# A nanobody against a Streptomyces ArsR family regulator

## The starting interface

The starting design was a 118-residue nanobody (VHH) modelled against a helical surface of an ArsR family transcriptional regulator from Streptomyces. All structures and binding effects described here were computed, and none was measured.

Target sequence: MAPASVATAGADAAQAGCSHTDTVARFFRALSDPTRLMLLEFILRGERTSAECVEHAGISQPRVSVHLSCLVDCGYVTARRDGKKLRYSVGDRRVADLVVLARALAADNASALDCCPRIPGTGSRDDAPAHPAP

Starting nanobody: EVQLVESGGGLVQPGGSLRLSCAASDYTLSDYIVGWYRQAPGKGREFVAAILLLGTTLYADSVKGRFTISRDNSKNTVYLQMNSLRAEDTAVYYCAAARFFGEDMDYWGQGTQVTVSS

A model of the two together, with the target as the first chain:
Amino acid sequence: MAPASVATAGADAAQAGCSHTDTVARFFRALSDPTRLMLLEFILRGERTSAECVEHAGISQPRVSVHLSCLVDCGYVTARRDGKKLRYSVGDRRVADLVVLARALAADNASALDCCPRIPGTGSRDDAPAHPAP
Amino acid sequence: EVQLVESGGGLVQPGGSLRLSCAASDYTLSDYIVGWYRQAPGKGREFVAAILLLGTTLYADSVKGRFTISRDNSKNTVYLQMNSLRAEDTAVYYCAAARFFGEDMDYWGQGTQVTVSS
């Protein structure tokens, strides 16, 4: 009878190989949309209503609602009911530091990122966003 | 409302040192990202340094290795230690605070003059 430890180890290794790295990749993928990232930054500066987010983003309410739902479902933002309004906030201080560090690193590497053939972006066409500052 | 007060500016010779302080009267600075900015006459305001919520520091290239930002929670104060000062460091230095910053900060101090001259 072959030791169960050999077969169990192989199965456990296969299952473990799908867990933490994939979760982190999905976490970052949530921020790969420029509109969603801009909304997160807006909420990081203070609690916002959905109406304020719509006005800030300059796109339709249904599209803003999709982005806010994604930020909530992915754990970046929490929503609370305040009467007839939903209010969005970021409670984890690590999110603010993460985004600031990402902006600083991206600014340091802007030429490489703009020319990277493996990460398509909006390099030839802008949707009129403000340029990032350090 | 947040009030930030800078101190420690003055006149110093090239190669000298100064330590700027930034204090708040009405709230805990450790809840904010705090930064130093400077503005020379006739120029725009430029980023100098920041200390993030968890203590990570960022510096403009022009001051790396010469300036150090730090936070003392027991005194509710953020410092900018400026060593090896040069004439081009002459400016009004501003403390600023925000819960998050991208392009601008939420609260600004009145500024303190730093003059580097022989």

Residues are numbered sequentially along each chain, not by an antibody scheme. In the binder's CDR2, L52 lay against target D97, V100 and L101, L53 against target R93 and D97, L54 against target R94, and L58 against target A104. Backbone hydrogen bonds tied this loop to target R93 and D97, and CDR1's S30 to the same arginine.

In CDR3, F100 sat among target E41, L44, R45, V99 and V100, while F101 met target V100. Binder G102 and D104 made backbone hydrogen bonds with target R103 and R45, respectively, and binder D106 formed a salt bridge with target R45.

## CDR2 and the helix around target D97

Trial 1 combined L to F at position 53 with E to L at position 103, and it ranked worse than the start. Binder L53 had rested against target R93 and D97, whereas binder E103 had only grazed target R103 and A133. The variant could not be placed reliably, so no new contacts explained the loss.

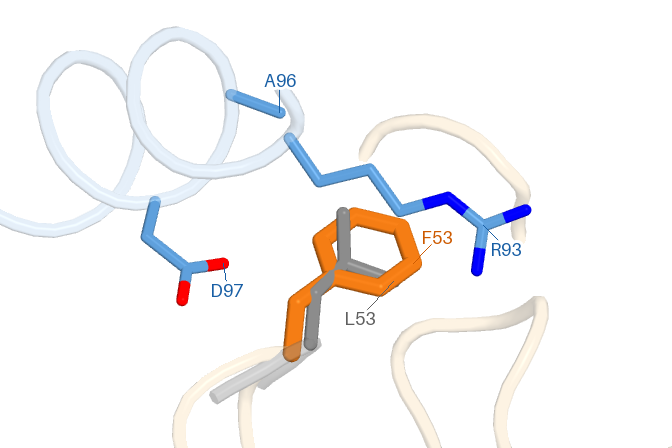
L to F at position 53, with the old side chain in gray, the new one in orange, and target R93, A96 and D97 in blue. The close-ups each come from a single predicted structure, whose polar contacts are dashed; a bond that most other predictions lack is treated as absent in the text.

In trial 2, L to Y at position 52 and T to I at position 56 sent computed binding far down. Binder L52 had fitted against target D97, V100 and L101, with binder T56 at the fringe of that patch. No dependable binding mode emerged. Tyrosine may have been too large or polar for the leucine's place, but the mutations were not separated.

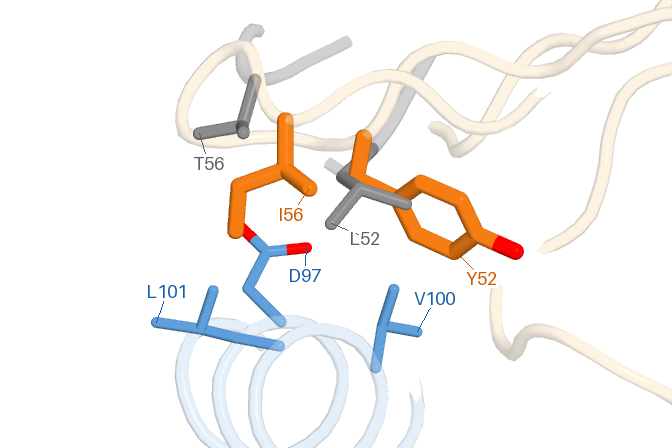
L to Y at position 52 and T to I at position 56, beside target D97, V100 and L101.

Trial 3 paired L to E at position 54 with T to F at position 56 and came out ahead in the prediction. Binder E54 kept the contact with target R94 and the backbone hydrogen bond to D97, and added packing against R93 and D97 and a salt bridge with R93. Binder F56 settled against target L101, which threonine had hardly reached, and binder F100 gained contact with target A96. An acid near arginines and a ring against leucine could both have helped. This variant replaced the start as the working design.

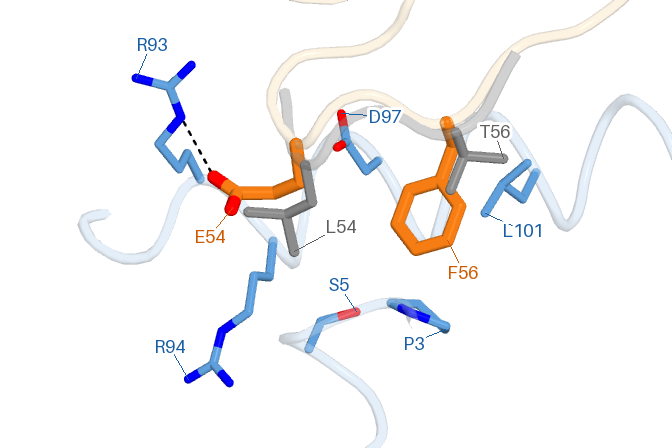
L to E at position 54 and T to F at position 56, with nearby target residues including R93, R94, D97 and L101.

## CDR1 at target R93 and CDR3 around target L44

Trial 4 introduced S to D at position 30 and F to Y at position 100, and computed binding went up. Binder D30 retained the backbone hydrogen bond to target R93 and added a salt bridge with it. Binder Y100 preserved the ring's packing and gained a hydrogen bond to target E41, as a tyrosine hydroxyl can at the polar rim of a hydrophobic patch. Either addition could account for the gain, and both mutations were carried forward.

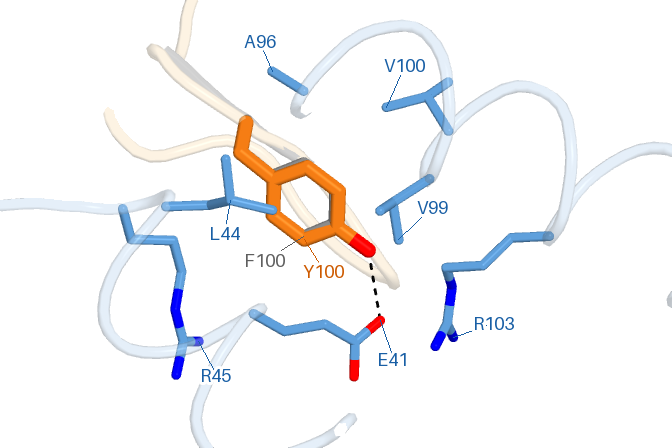
F to Y at position 100, among target E41, L44, R45, A96, V99, V100 and R103.

Trial 5, Y to F at position 100 with G to P at position 102, was computed to be unfavorable. Binder F100 lost the hydrogen bond to target E41 and held on to only L44 and A96. Binder P102 met target V100, whereas glycine had lightly touched target R103. Binder F101 picked up target E41 and L44, and binder F56 picked up target D97. Since phenylalanine had packed broadly at position 100 before, the stiffer proline may have rearranged the loop.

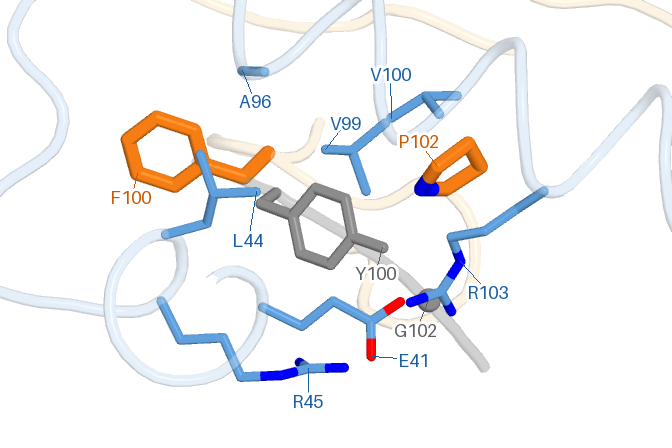
Y to F at position 100 and G to P at position 102, with target residues including E41, L44, A96, V100 and R103.

With D to I at position 31 and F to H at position 101, trial 6 came out behind the working design in the prediction. Binder D31 had brushed target R93, while I31 found no lasting partner. Binder H101 largely lost phenylalanine's contact with target V100, a nonpolar surface probably less suited to histidine. The salt bridge from binder D30 to target R93 also disappeared, although binder E54 and F56 gained packing against target R93 and D97, respectively.

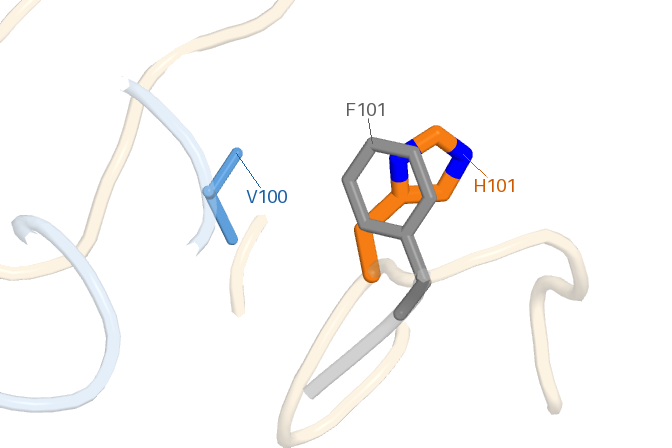
F to H at position 101, next to target V100.

Trial 7 tested D to S at position 31 with Y to L at position 100, and computed binding went down. Binder position 31 stayed marginal to target R93, but its neighbour D30 again lost its salt bridge. Binder L100 contacted target E41, R45, V99 and R103, giving up L44, A96, V100 and the hydrogen bond to E41. Leucine has neither a broad ring nor a hydroxyl, which may explain part of the decline.

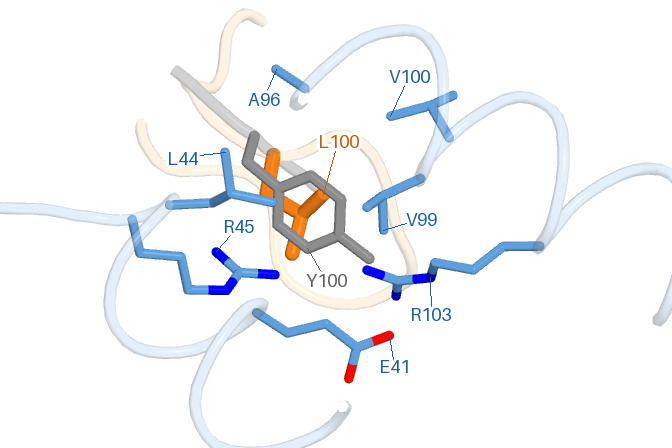
Y to L at position 100, shown with target E41, L44, R45, A96, V99, V100 and R103.

## The helix face from target R93 to R103

Trial 8 brought L to Y at position 53 and G to S at position 102, and it ranked better. Binder Y53 extended the packing from target R93 and D97 to A96, keeping the backbone hydrogen bond to D97 but not that to R93. Binder S102 made fuller contact with target R103 than glycine had. Meanwhile, binder D30 and E54 lost their salt bridges to target R93, and E54 stopped packing against target D97 while lying close to its like charge. The added contact surface may have outweighed these costs. Both mutations entered the working design.

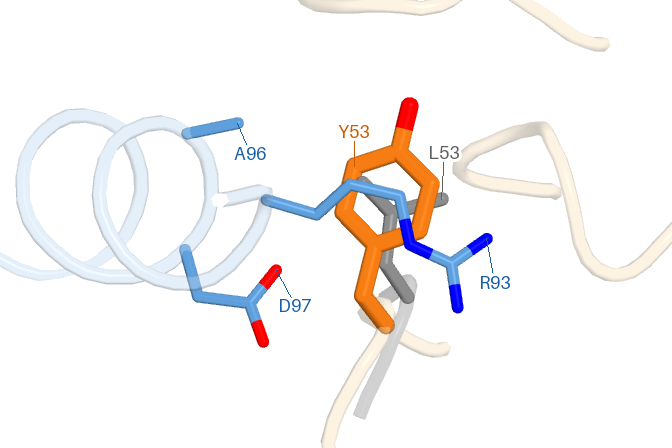
L to Y at position 53, alongside target R93, A96 and D97.

In trial 9, Y to W at position 53 and S to Y at position 102 were computed to be strongly unfavorable. Binder Y53 had covered target R93, A96 and D97, and binder S102 had met target R103. The variant's position on the target was uncertain. Both replacements added bulk, so crowding at either site was a possible cause.

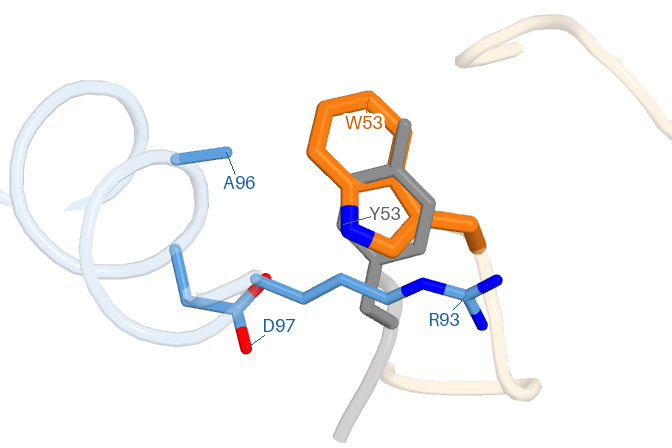
Y to W at position 53, with target R93, A96 and D97.

Trial 10 joined D to F at position 31 with Y to F at position 53 and ranked worse. In the working design, binder D31 by now formed a salt bridge with target R93, which F31 merely skimmed. Binder F53 kept tyrosine's packing and backbone hydrogen bond. The contacts therefore pointed to the lost charge pair, though a cost from removing the hydroxyl could not be excluded.

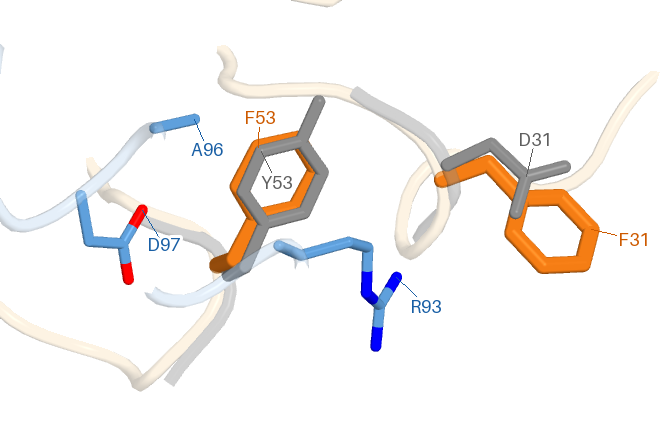
D to F at position 31 and Y to F at position 53, near target R93, A96 and D97.

After I to L at position 33 and L to T at position 52 in trial 11, computed binding fell steeply. Binder I33 had been peripheral to target D97 and V100, while binder L52 had lain against both and against target L101. The prediction offered no trustworthy arrangement for the variant. The smaller, more polar threonine may have covered this patch poorly, or the change at position 33 may have disturbed the neighbouring loops.

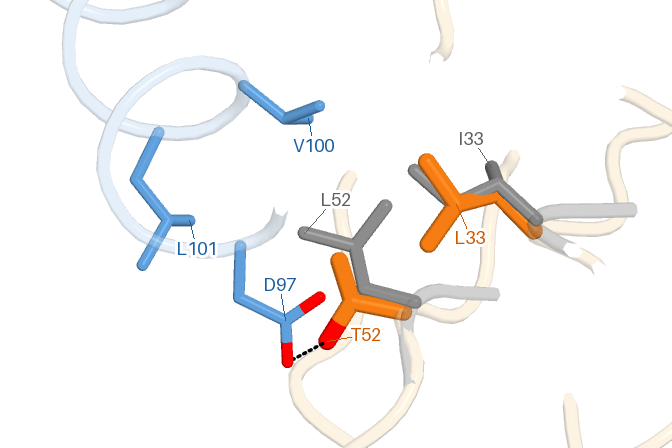
I to L at position 33 and L to T at position 52, with target D97, V100 and L101.

## CDR2 and CDR3 across both target helices

Trial 12 combined L to E at position 52 with Y to F at position 100 and came out far behind in the prediction. The variant's contacts could not be assigned with confidence. Glutamate would have put a charge where binder L52 had met hydrophobic target residues and the acidic D97. Phenylalanine also lacked the hydroxyl that binder Y100 could offer target E41, so both changes may have contributed.

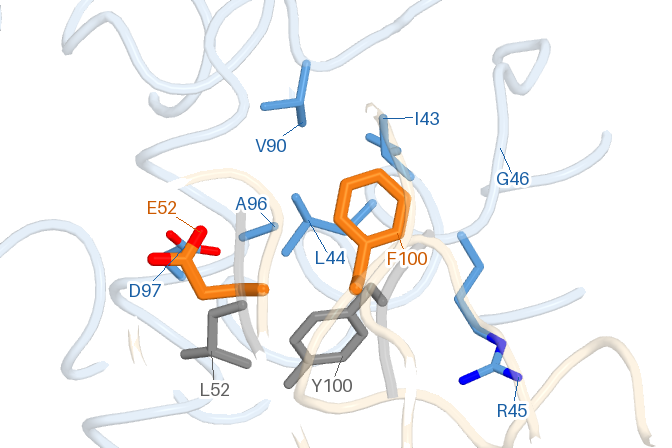
L to E at position 52 and Y to F at position 100, overlaid on the earlier design's pose, with target residues including L44, R45, A96 and D97.

Y to N at position 53 and F to L at position 101, tested in trial 13, ranked far worse. The binder's Y53 ring had lain over target R93, A96 and D97, and its F101 ring against target V100. Smaller side chains plausibly left these surfaces less covered, but the modelled complex was too uncertain to show it.

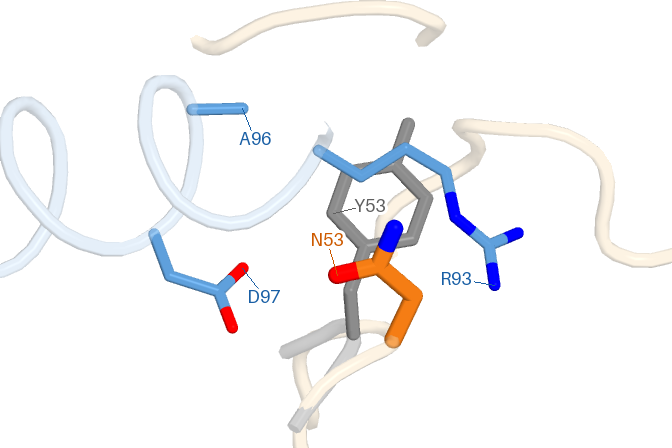
Y to N at position 53, superimposed on the earlier design's pose beside target R93, A96 and D97.

Trial 14 made Y to S mutations at both position 53 and position 100, and computed binding dropped sharply. Binder Y53 had spanned target R93, A96 and D97. Binder Y100 had bridged both helices, with a hydrogen bond to target E41 and, by this stage, a backbone hydrogen bond to target R45. No reliable placement was found. Serine retains a hydroxyl but presumably could not replace tyrosine's reach or surface.

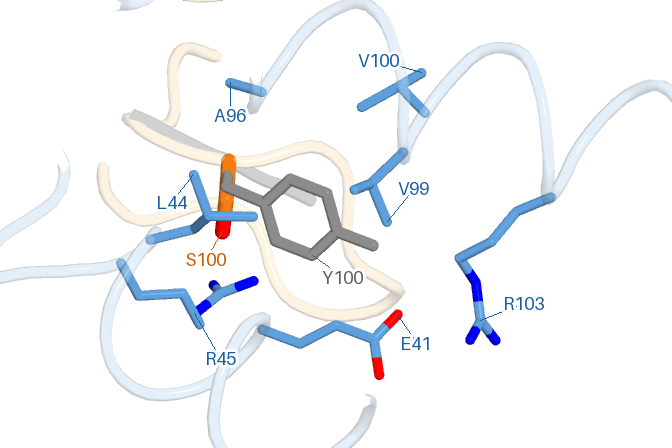
Y to S at position 100, mapped onto the earlier design's pose among target E41, L44, R45, A96, V99, V100 and R103.

Trial 15 paired F to H at position 56 with D to Y at position 106 and was computed to be highly unfavorable. Binder H56 still lay against target L101, but binder Y106 made no persistent contact where aspartate had formed a salt bridge with target R45. Binder Y100 also lost its backbone hydrogen bond to that arginine, and binder S102 lost its packing against target R103. This suggested that the salt bridge had helped seat CDR3, although histidine's polarity may have added a cost.

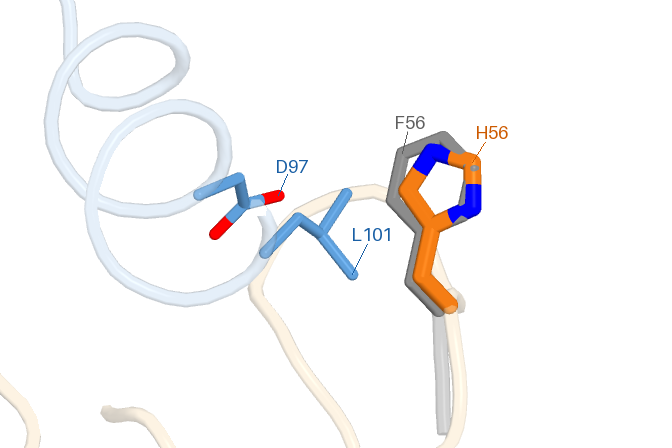
F to H at position 56, next to target D97 and L101.

## The complete interface

The best design overall came from trial 8 and ranked far better than the start, with moderate confidence in its predicted interface. It carried S to D at position 30, L to Y at 53, L to E at 54, T to F at 56, F to Y at 100 and G to S at 102.

Final nanobody: EVQLVESGGGLVQPGGSLRLSCAASDYTLDDYIVGWYRQAPGKGREFVAAILYEGFTLYADSVKGRFTISRDNSKNTVYLQMNSLRAEDTAVYYCAAARYFSEDMDYWGQGTQVTVSS

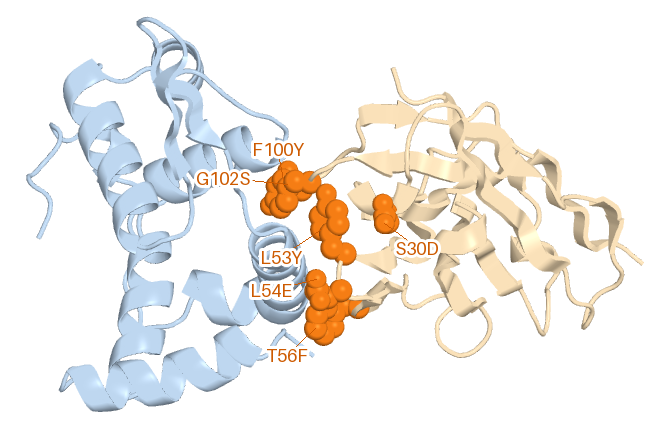
The whole final complex, with the target in pale blue, the binder in pale orange and the side chains that differ from the start as orange spheres.

Because mutations always came in pairs, preferences at single positions remained inferences. The predictions favored a hydrophobic and aromatic centre on the binder: L52 against target V100 and L101, Y53 reaching target A96, F56 on target L101, and F101 on target V100. At binder position 100 they favored tyrosine, which combined broad packing with a hydrogen bond to target E41.

Around that centre, the predictions favored acids near the target's arginines, with binder D30 and D31 by target R93, E54 by target R94, and D106 paired with target R45. A small serine at binder position 102 suited the contact with target R103. They disfavored variants that replaced binder L52, placed tryptophan or a small polar residue at 53, removed the ring at 100, replaced F101, put proline or tyrosine at 102, or gave up the acid at 31 or 106.